# A minibinder for a GFA family protein

A loop tyrosine is the landmark of this site, offering both an aromatic face and a hydroxyl next to a group of strands rich in other aromatic residues. The target is a GFA family protein from Hyphomicrobiales, possibly a single domain of it, and the binder is a helical protein of 92 residues. All structures and binding effects described here are computed, and none is measured.

Target sequence: MSAPHKVSCHCGHIQLEVTAELSEVFECNCSICSRTGFLHWYVPPEAVRLVTERRKLSTYVWRSVTGGQHFCPICGVAVIRTSTQYSPPVSVNARCIEGIDLAALTIHHFDGKNLIP

Starting binder: GLRAALKELASAEGASLERIQELLKRFRRELRREVRRARRAGMSPPEFRRALRRLIRPALRDIRRAFPANSPAGFVLDHVELILDVAERELN

This is the structural model for those sequences.
């Protein structure tokens, strides 16, 4: 049974825990992902426990009407992304996992720029 | 067509990321064709959205059932939804 991963923004204002296996992440080159550096760790929604009160998160809605990219309004770091009126996929920014060794991750590079301009 | 493209995505469990990307590009192309047909036929944006959602909702369930809840199912679902959002905006 694996211990939960602790996930936080830079200043600590936003904190959550994720109970899921961490093995592979996705990097997209589309306009928003290339600017944020978000490394997508897709997890089931039930694997995420928000330690911080939801109201402390700010949300940027770019392409989705019901979801968005959630970030710390104090330090600006994007921590978690929820999606969308058709399905509730969730991705956690692997860069925000406390103690993460990015060099140890399998990172898949996806050409989102040419799919979703 | 569009139904076939969605069926291919739902059957792509175990496929490489390169193959999944090709299937998503195919889905985008087929969806663009459907948008153009709807515009030529004078279909209203709400009417097209309702018809599209009726087709898409079962396909998303099939994709979710065919893949584990994490990667790559989440990746596929996320991108299908983003492609749909772009297409819905093109109607307006």
């Amino acid at each position: 049974m694996s211990a939960p991963h602790k996930v936080s923004c830079h200043c600590g204002h936003i904190q959550l825990e994720v109970t899921a296996e961490l093995s592979e992440v996705f990097e997209c080159n589309c306009s928003i992902c290339s600017r944020t550096g978000f490394l997508h760790w897709y997890v089931p929604p039930e694997a995420v426990r928000l330690v911080t009160e939801r109201r402390k998160l700010s949300t940027y809605v770019w392409r989705s009407v019901t979801g968005g990219q959630h970030f710390c309004p104090i330090c600006g770091v994007a921590v978690i992304r929820t999606s969308t009126q058709y399905s509730p996929p969730v991705s956690v920014n692997a860069r925000c996992i406390e103690g993460i060794d990015l060099a140890a991750l399998t990172i898949h590079h996806f050409d989102g720029k040419n799919l979703i301009p | 067509g569009l139904r076939a493209a969605l069926k291919e995505l739902a059957s792509a469990e175990g496929a490489s990321l390169e193959r999944i990307q090709e299937l998503l590009k195919r889905f985008r192309r087929e969806l663009r064709r459907e948008v153009r047909r709807a515009r030529r036929a004078g279909m209203s944006p709400p009417e097209f959205r309702r018809a599209l959602r009726r087709l898409i909702r079962p396909a998303l369930r099939d994709i979710r059932r065919a893949f584990p809840a994490n990667s790559p199912a989440g990746f596929v679902l996320d991108h299908v939804e983003l492609i749909l959002d772009v297409a819905e905006r093109e109607l307006n």

The landmark is target Tyr86, and the strands carry target Phe26, Tyr42 and Phe110. Substitutions always refer to the binder. Each mutant is made from and compared with the template, the best design up to that point.

## 1. Gln21Glu + Gly74Ala + Phe75His + Arg89Tyr

Binder Phe75, in helix 4, lies among target Phe26, Tyr42 and Phe110. Binder Gln21 meets target Phe110, Gly74 grazes target Tyr42 and Pro89, and Arg89 rests against target Arg63.

The mutant comes out far behind in the prediction and has no reliable placement. A polar histidine may suit the aromatic cluster poorly, although any of the substitutions could contribute.

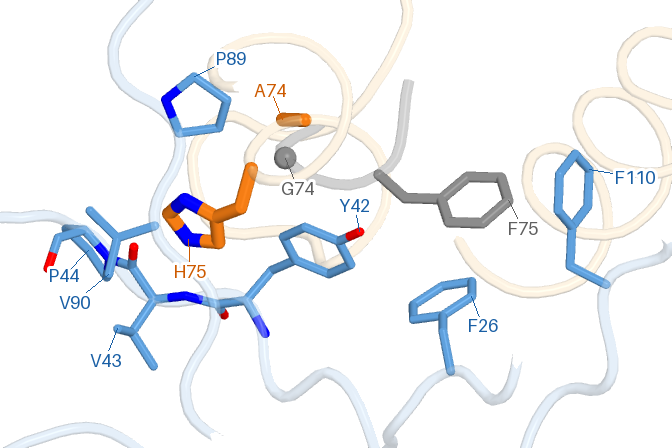
Phe75His and Gly74Ala overlaid on the template's pose near target Phe26, Tyr42, Pro89 and Phe110, with old side chains gray, new ones orange and target residues blue. These views use one predicted model apiece and draw its polar contacts as dashes; the discussion ignores those that don't recur across predictions.

## 2. Leu17Ile + Phe75Asn

Binder Leu17, in helix 2, touches target Phe26 and His108, beside the rings that surround binder Phe75.

The modelled interface deteriorates sharply, leaving the pose uncertain. Asparagine probably offers too little nonpolar surface to replace a ring, and the effect of isoleucine cannot be separated from it.

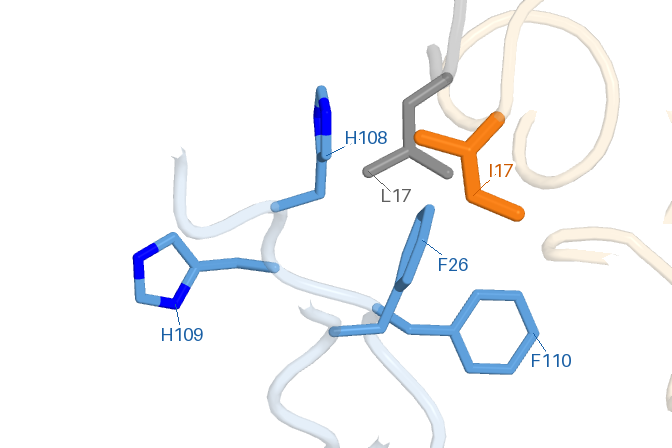
Leu17Ile near target Phe26, His108, His109 and Phe110.

## 3. Arg28Gln + Arg53Thr + Pro72Met + Gly74Lys

Binder Arg28 hydrogen-bonds to the backbone of target Asn114 and Leu115, and Arg53, in helix 3, bonds to target Tyr86. Binder Pro72 and Gly74 only brush target Phe26 and Tyr42, respectively.

Predicted binding is essentially unchanged, and the template stays. In a shifted pose, Gln28 keeps the bond to target Leu115, Met72 reaches target Phe26, and Lys74 lies along target Tyr42 to Pro44. Thr53 lets go of target Tyr86, so gains and losses may cancel.

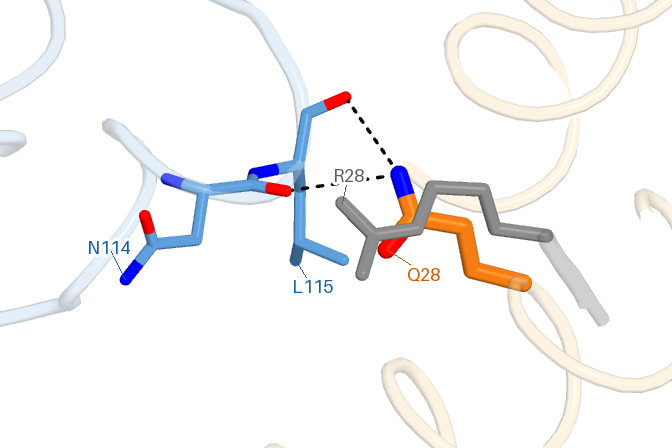
Arg28Gln beside target Asn114 and Leu115.

## 4. Leu24Met + Asn70His + Glu81Phe + Leu82Asn

Binder Leu24 contacts target Phe110 and Leu115, while loop residue Asn70 skims target Tyr42. In helix 4, Glu81 lies against target Tyr86 and bonds to target Ser83 and the Ser87 backbone, and Leu82 touches target Arg63 and Ile116.

The mutant is level by the score and is not kept. Met24 preserves its contacts, His70 reaches target Pro44, and Asn82 retains target Ile116. Phe81 exchanges hydrogen bonds for packing against target Tyr86 and Pro89, suggesting that those bonds are replaceable.

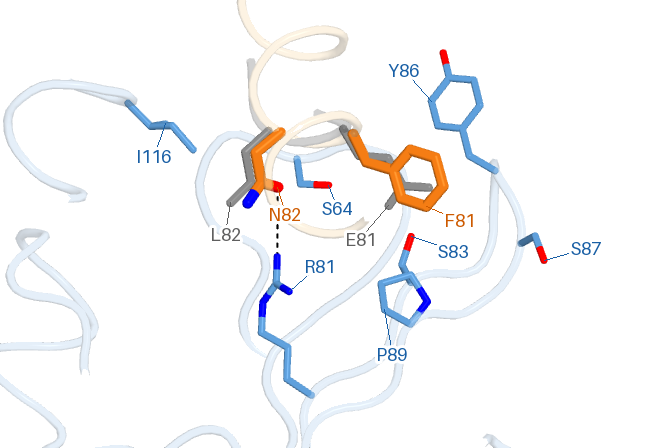
Glu81Phe and Leu82Asn among target Arg81, Ser83, Tyr86, Pro89 and Ile116.

## 5. Leu24Ile + Phe75Trp + Glu81Arg

Binder Leu24 and Phe75 share target Phe110, and binder Glu81 bonds to the target loop around Tyr86.

The result is greatly inferior by the score, with no trustworthy pose. Tryptophan may be too bulky for the cluster, but the charge reversal at binder position 81 is another plausible cause.

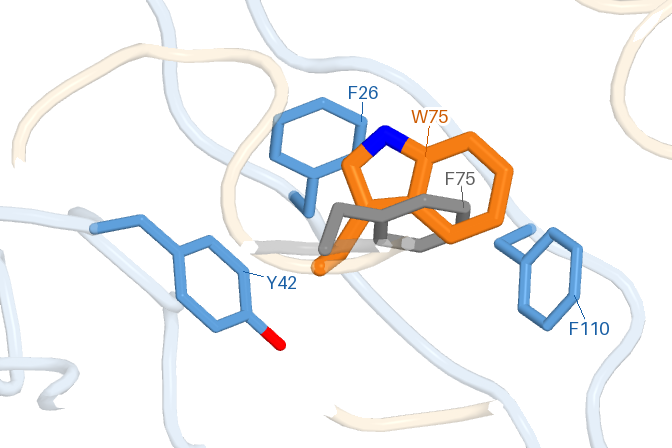
Phe75Trp overlaid on the template's pose among target Phe26, Tyr42 and Phe110.

## 6. Glu81Val + Val86Gln + Arg89His

All three positions lie in helix 4. Binder Glu81 bonds to target Ser83 and Ser87, while Val86 and Arg89 lean on target Arg63.

The modelled interface improves, and this mutant becomes the template. Val81 sits against target Tyr86 and Pro88, Gln86 hardly meets target Arg63, and His89 has no lasting contact. Binder Asp85 gains hydrogen bonds to target Ser64 and Val65. Valine plausibly suits the tyrosine and proline rings, and removing Arg89 may ease repulsion with target Arg63, but neither effect is isolated.

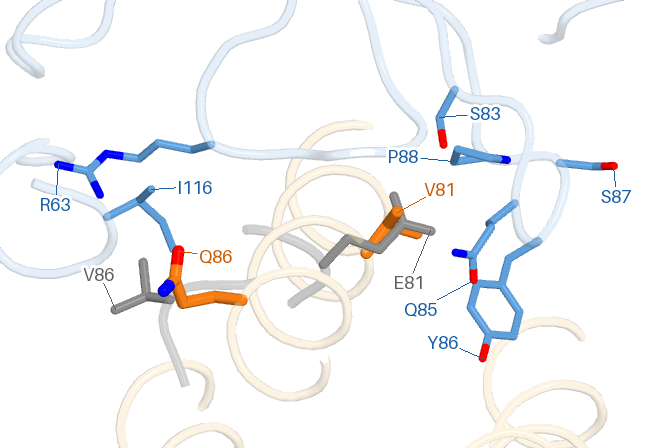
Glu81Val and Val86Gln near target Arg63, Ser83, Tyr86 and Pro88.

## 7. Arg57Met + Phe75Ile

Binder Arg57 lies against target Tyr86, and Phe75 still occupies the aromatic cluster.

This mutant is predicted to bind much more weakly and has no dependable pose. Isoleucine is nonpolar but branched, so a flat shape may matter at position 75, though Met57 could share responsibility.

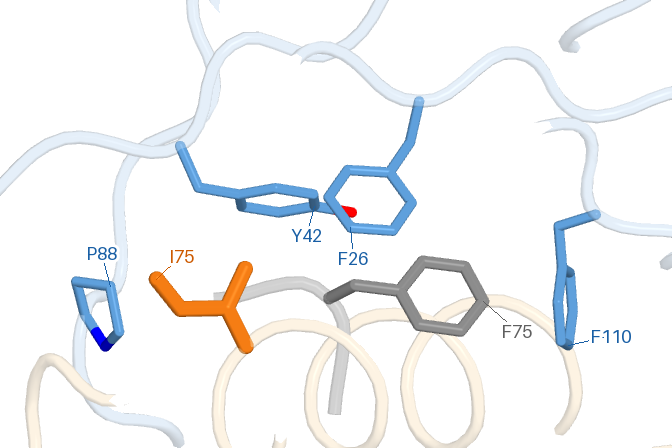
Phe75Ile near target Phe26, Tyr42, Pro88 and Phe110.

## 8. Arg28Met + Phe75His

Binder Arg28 bonds to the backbone of target Leu115, and Phe75 contacts target Phe26, Tyr42 and Phe110.

The modelled interaction gets far weaker, and the binder's position is unresolved. Methionine cannot donate that hydrogen bond, but histidine also recurs from mutant 1, pointing suspicion toward position 75.

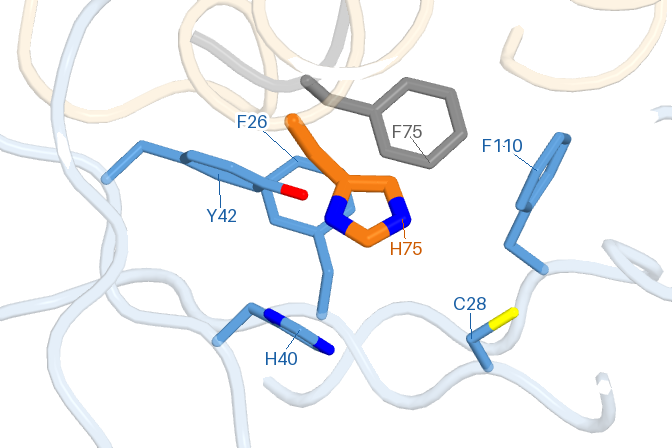
Phe75His overlaid on the template's pose near target Phe26, His40, Tyr42 and Phe110.

## 9. Gln21His + Lys25Ala + Ile56Arg + Phe75His

Binder Gln21 touches target Phe110 and bonds to the Asp111 backbone, while Lys25 grazes target Asn114 and Leu115. Binder Ile56 contacts target Tyr86, and Phe75 fills the cluster.

The prediction puts this mutant behind the template. The pose shifts, with His21 keeping its backbone bond and Ala25 remaining marginal. His75 bonds to target Tyr42 and touches target Cys28 and Phe110 but loses target Phe26, while Arg56 leaves target Tyr86. Histidine can therefore be accommodated, but reduced packing in both aromatic regions probably costs more than its bond returns.

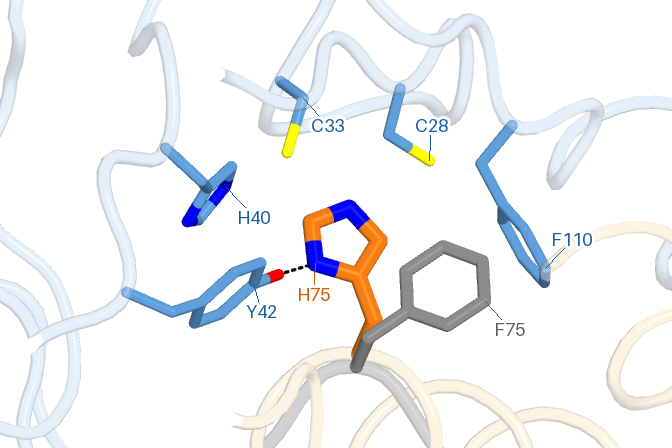
Phe75His near target Cys28, His40, Tyr42 and Phe110, with the old binder overlaid on the new pose.

## 10. Gln21Tyr + Arg53Ile

Binder Gln21 engages target Phe110 and Asp111, and Arg53 rests on target Tyr86.

By the score the mutant is far inferior, and no convincing pose emerges. Since mutant 3 tolerates threonine at position 53, crowding by Tyr21 is a reasonable guess, but no contacts are available to confirm it.

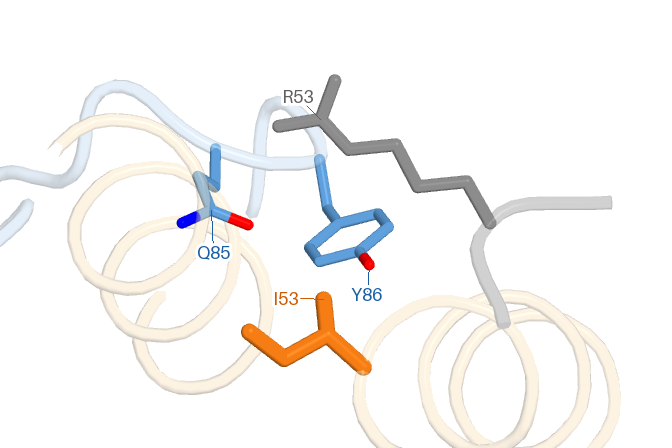
Arg53Ile overlaid on the template's pose beside target Gln85 and Tyr86.

## 11. Asn70Asp + Phe75Leu

Binder Asn70 lightly touches target Glu21, Ser23 and Glu24, and Phe75 sits among the target's rings.

The mutant falls well behind in the prediction, without a credible placement. Leucine may fill the cluster less well than phenylalanine, and Asp70 may be repelled by the nearby glutamates.

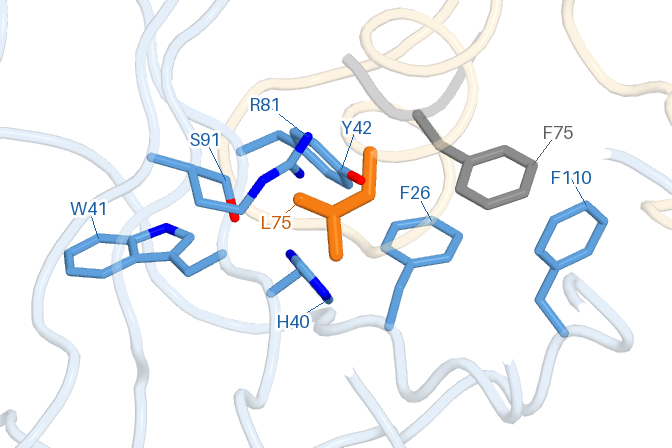
Phe75Leu overlaid on the template's pose near target Phe26, His40, Tyr42 and Phe110.

## 12. Ala73Gly + His79Thr

In helix 4, binder Ala73 has no persistent target contact, while His79 touches target Phe110 and Leu115.

The pair is predicted to bind more tightly and is carried forward. Gly73 stays off the target, and Thr79 keeps only target Phe110. Elsewhere, binder Ser71 gains a bond to the backbone of target Glu24, and binder Lys25 settles against target Leu115. Smaller side chains may let the helix seat better, although the contacts do not show which substitution matters.

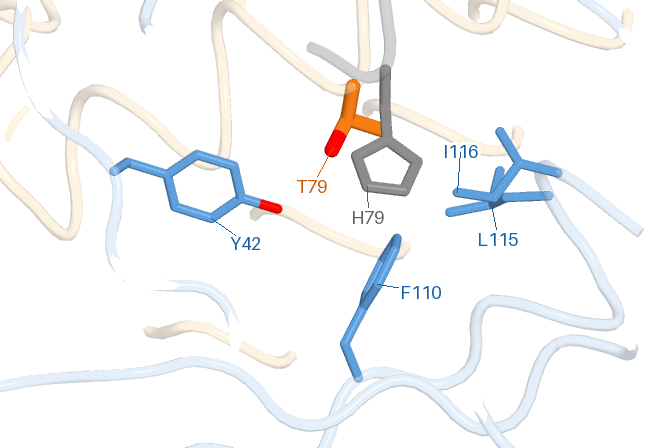
His79Thr near target Tyr42, Phe110, Leu115 and Ile116.

## 13. Leu24Met + Phe75Asn + Asn92Phe

Binder Leu24 contacts target Leu115, Phe75 remains in the cluster, and the terminal Asn92 brushes target Val65.

Predicted binding is much weaker, and the pose cannot be trusted. Met24 is tolerated in mutant 4, whereas Asn75 repeats the pattern of mutant 2, making loss of the ring the likeliest cause.

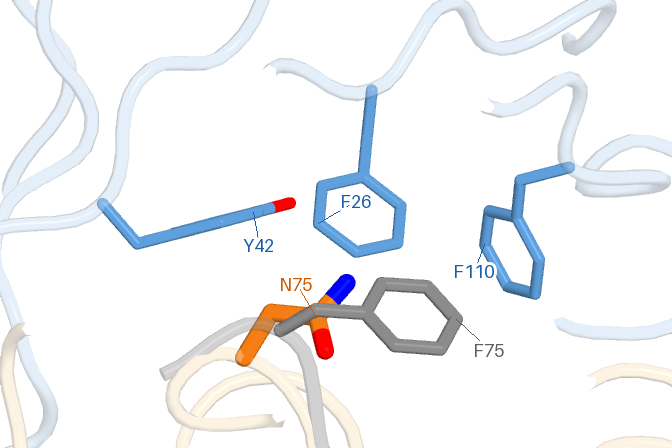
Phe75Asn overlaid on the template's pose among target Phe26, Tyr42 and Phe110.

## 14. Lys25Leu + Arg64Val + Leu82Val

Binder Lys25 now forms a salt bridge with target Asp111 and touches target Leu115. Binder Arg64 bonds to the backbone of target Tyr86, and Leu82 contacts target Arg81 and Ile116.

The modelled interface deteriorates. Leu25 keeps only target Leu115, Val64 loses contact, and Val82 keeps only target Ile116. The salt bridge between binder Asp78 and target Arg81 also disappears. The combined loss of polar links may explain the decline.

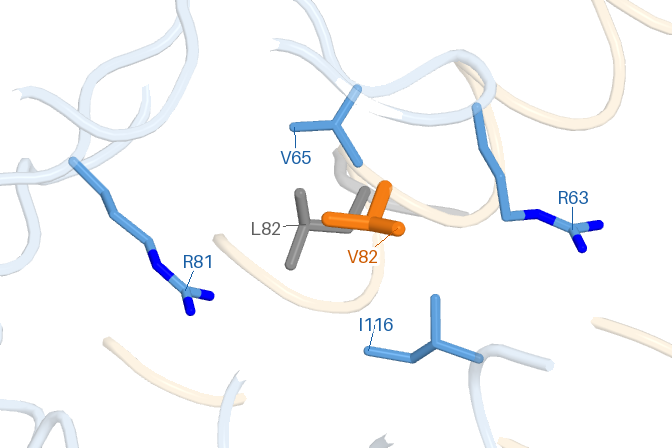
Leu82Val near target Arg63, Val65, Arg81 and Ile116.

## 15. Asp78Glu + Thr79Trp

Binder Asp78 hydrogen-bonds to target Tyr42 and pairs with target Arg81, while Thr79 touches target Phe110.

This mutant comes out behind in the prediction. Glu78 preserves the polar contacts, and Trp79 spreads across target Cys28, Phe110, Gly112, Leu115 and Ile116. However, binder Arg53 and Ile56 lose their packing against target Tyr86. The added bulk may lever helix 3 away, so a richer local contact need not help the whole interface.

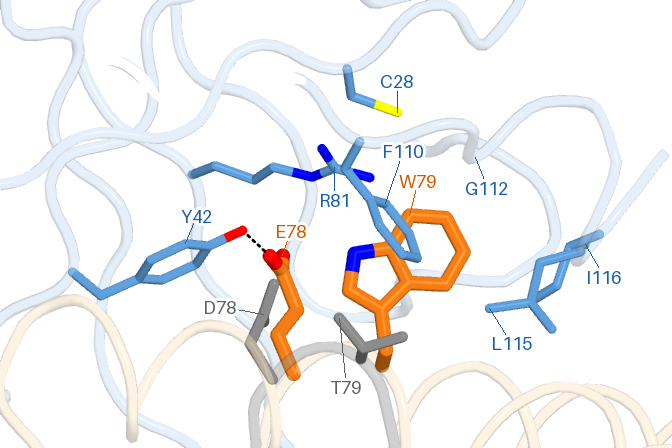
Thr79Trp and Asp78Glu among target Tyr42, Arg81, Phe110, Leu115 and Ile116.

## 16. Leu17Phe + Arg53Ser + Pro72Tyr + Glu88Asn

Binder Leu17 touches target His108, and Pro72 touches target Phe26. Binder Arg53 and Glu88 both hydrogen-bond to target Gln85 and Tyr86.

The modelled interaction gets stronger, giving a new template. Phe17 covers target Phe26, His108, His109 and Phe110, and Tyr72 lies against target Glu24, Phe26 and His108. Ser53 and Asn88 give up their bonds, while binder Arg57 gains contact with target Tyr86. The new rings probably gain more on the aromatic strands than the lost bonds cost, though their separate contributions are unknown.

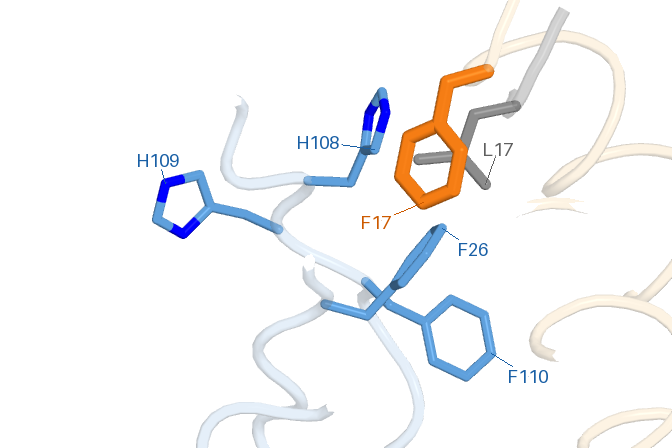
Leu17Phe beside target Phe26, His108, His109 and Phe110.

## 17. Gln21Glu + Lys25Ala

Binder Gln21 contacts target Phe110 and the Asp111 backbone. Binder Lys25 pairs with target Asp111 and touches target Leu115.

The prediction hardly moves, so the template is retained. Glu21 keeps its contacts, whereas Ala25 gives up the salt bridge. That bridge seems dispensable, which shifts suspicion in mutant 14 toward Val64 and Val82.

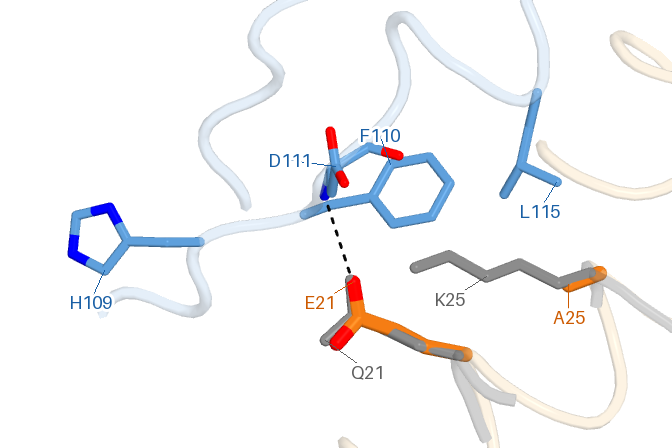
Gln21Glu and Lys25Ala near target Phe110, Asp111 and Leu115.

## 18. Lys7Gln + Leu82Arg + Glu90Asp

Binder Leu82 rests on target Ile116. Neither Lys7, in helix 1, nor Glu90, in helix 4, holds a target contact.

The mutant is markedly inferior by the score and adopts a different pose. Arg82 bonds to the backbone of target Gly67 and lies near the like charge of target Arg54, while Gln7 and Asp90 remain off the target. A long cation probably fits poorly in the original position, where target Arg63 and Arg81 are close.

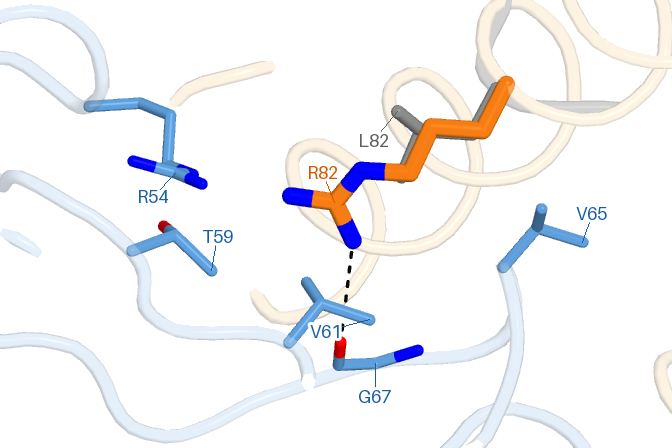
Leu82Arg near target Arg54, Val65 and Gly67, with the old binder overlaid on the new pose.

## 19. Leu52Phe + Ile56Arg + Glu90Asp

Binder Ile56 lies against target Tyr86, while Leu52 and Glu90 have no stable target partners.

The mutant is predicted to bind more weakly. Phe52 and Asp90 add no contacts, Arg56 only grazes target Tyr86, and binder Leu77 and Val81 lose target Pro89 and Pro88, respectively. As in mutant 9, arginine seems a poor replacement for the nonpolar isoleucine, although indirect effects of the other substitutions remain possible.

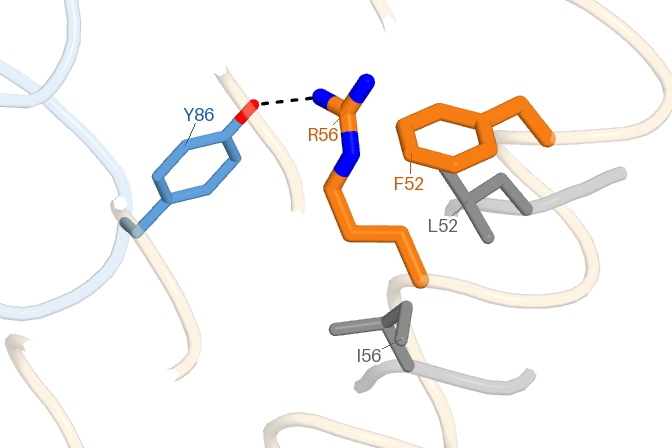
Ile56Arg and Leu52Phe near target Tyr86.

## The resulting design

Mutant 16 is the best overall, and it also carries the substitutions of mutants 6 and 12. It comes out far ahead of the starting binder in the prediction, with a confidently modelled interface.

Final binder: GLRAALKELASAEGASFERIQELLKRFRRELRREVRRARRAGMSPPEFRRALSRLIRPALRDIRRAFPANSYGGFVLDTVVLILDQANHELN

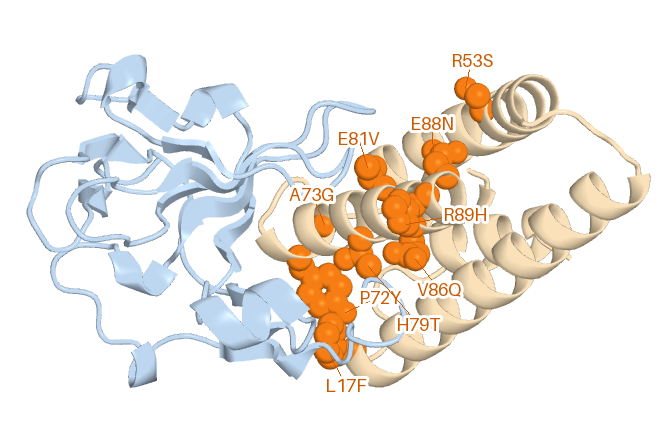
The whole final complex, with the target pale blue, the binder pale orange and side chains that differ from the start shown as orange spheres.

## What the target wants

The predictions favor phenylalanine at binder position 75, among target Phe26, Tyr42 and Phe110. Every mutant carrying histidine, asparagine, tryptophan, isoleucine or leucine there falls behind, although each has other substitutions too. They also favor extending this aromatic contact toward target His108 with binder Phe17 and Tyr72, while keeping position 79 small, as threonine.

Around target Tyr86 and the adjacent prolines, the predictions favor nonpolar packing from binder Ile56, Leu60, Leu77, Val81 and Leu84, supported by Arg57 and a backbone bond from Arg64. Binder Asp78 lies against target Tyr42, and an uncharged residue such as Leu82 suits target Ile116. The hydrogen bonds from binder positions 53, 81 and 88 and the salt bridge from position 25 appear expendable.

On this computed evidence, avoid replacing binder Phe75, placing arginine at binder position 56 or 82, or adding bulk at position 79. Tyr21 also warrants caution, though it appears only alongside Ile53.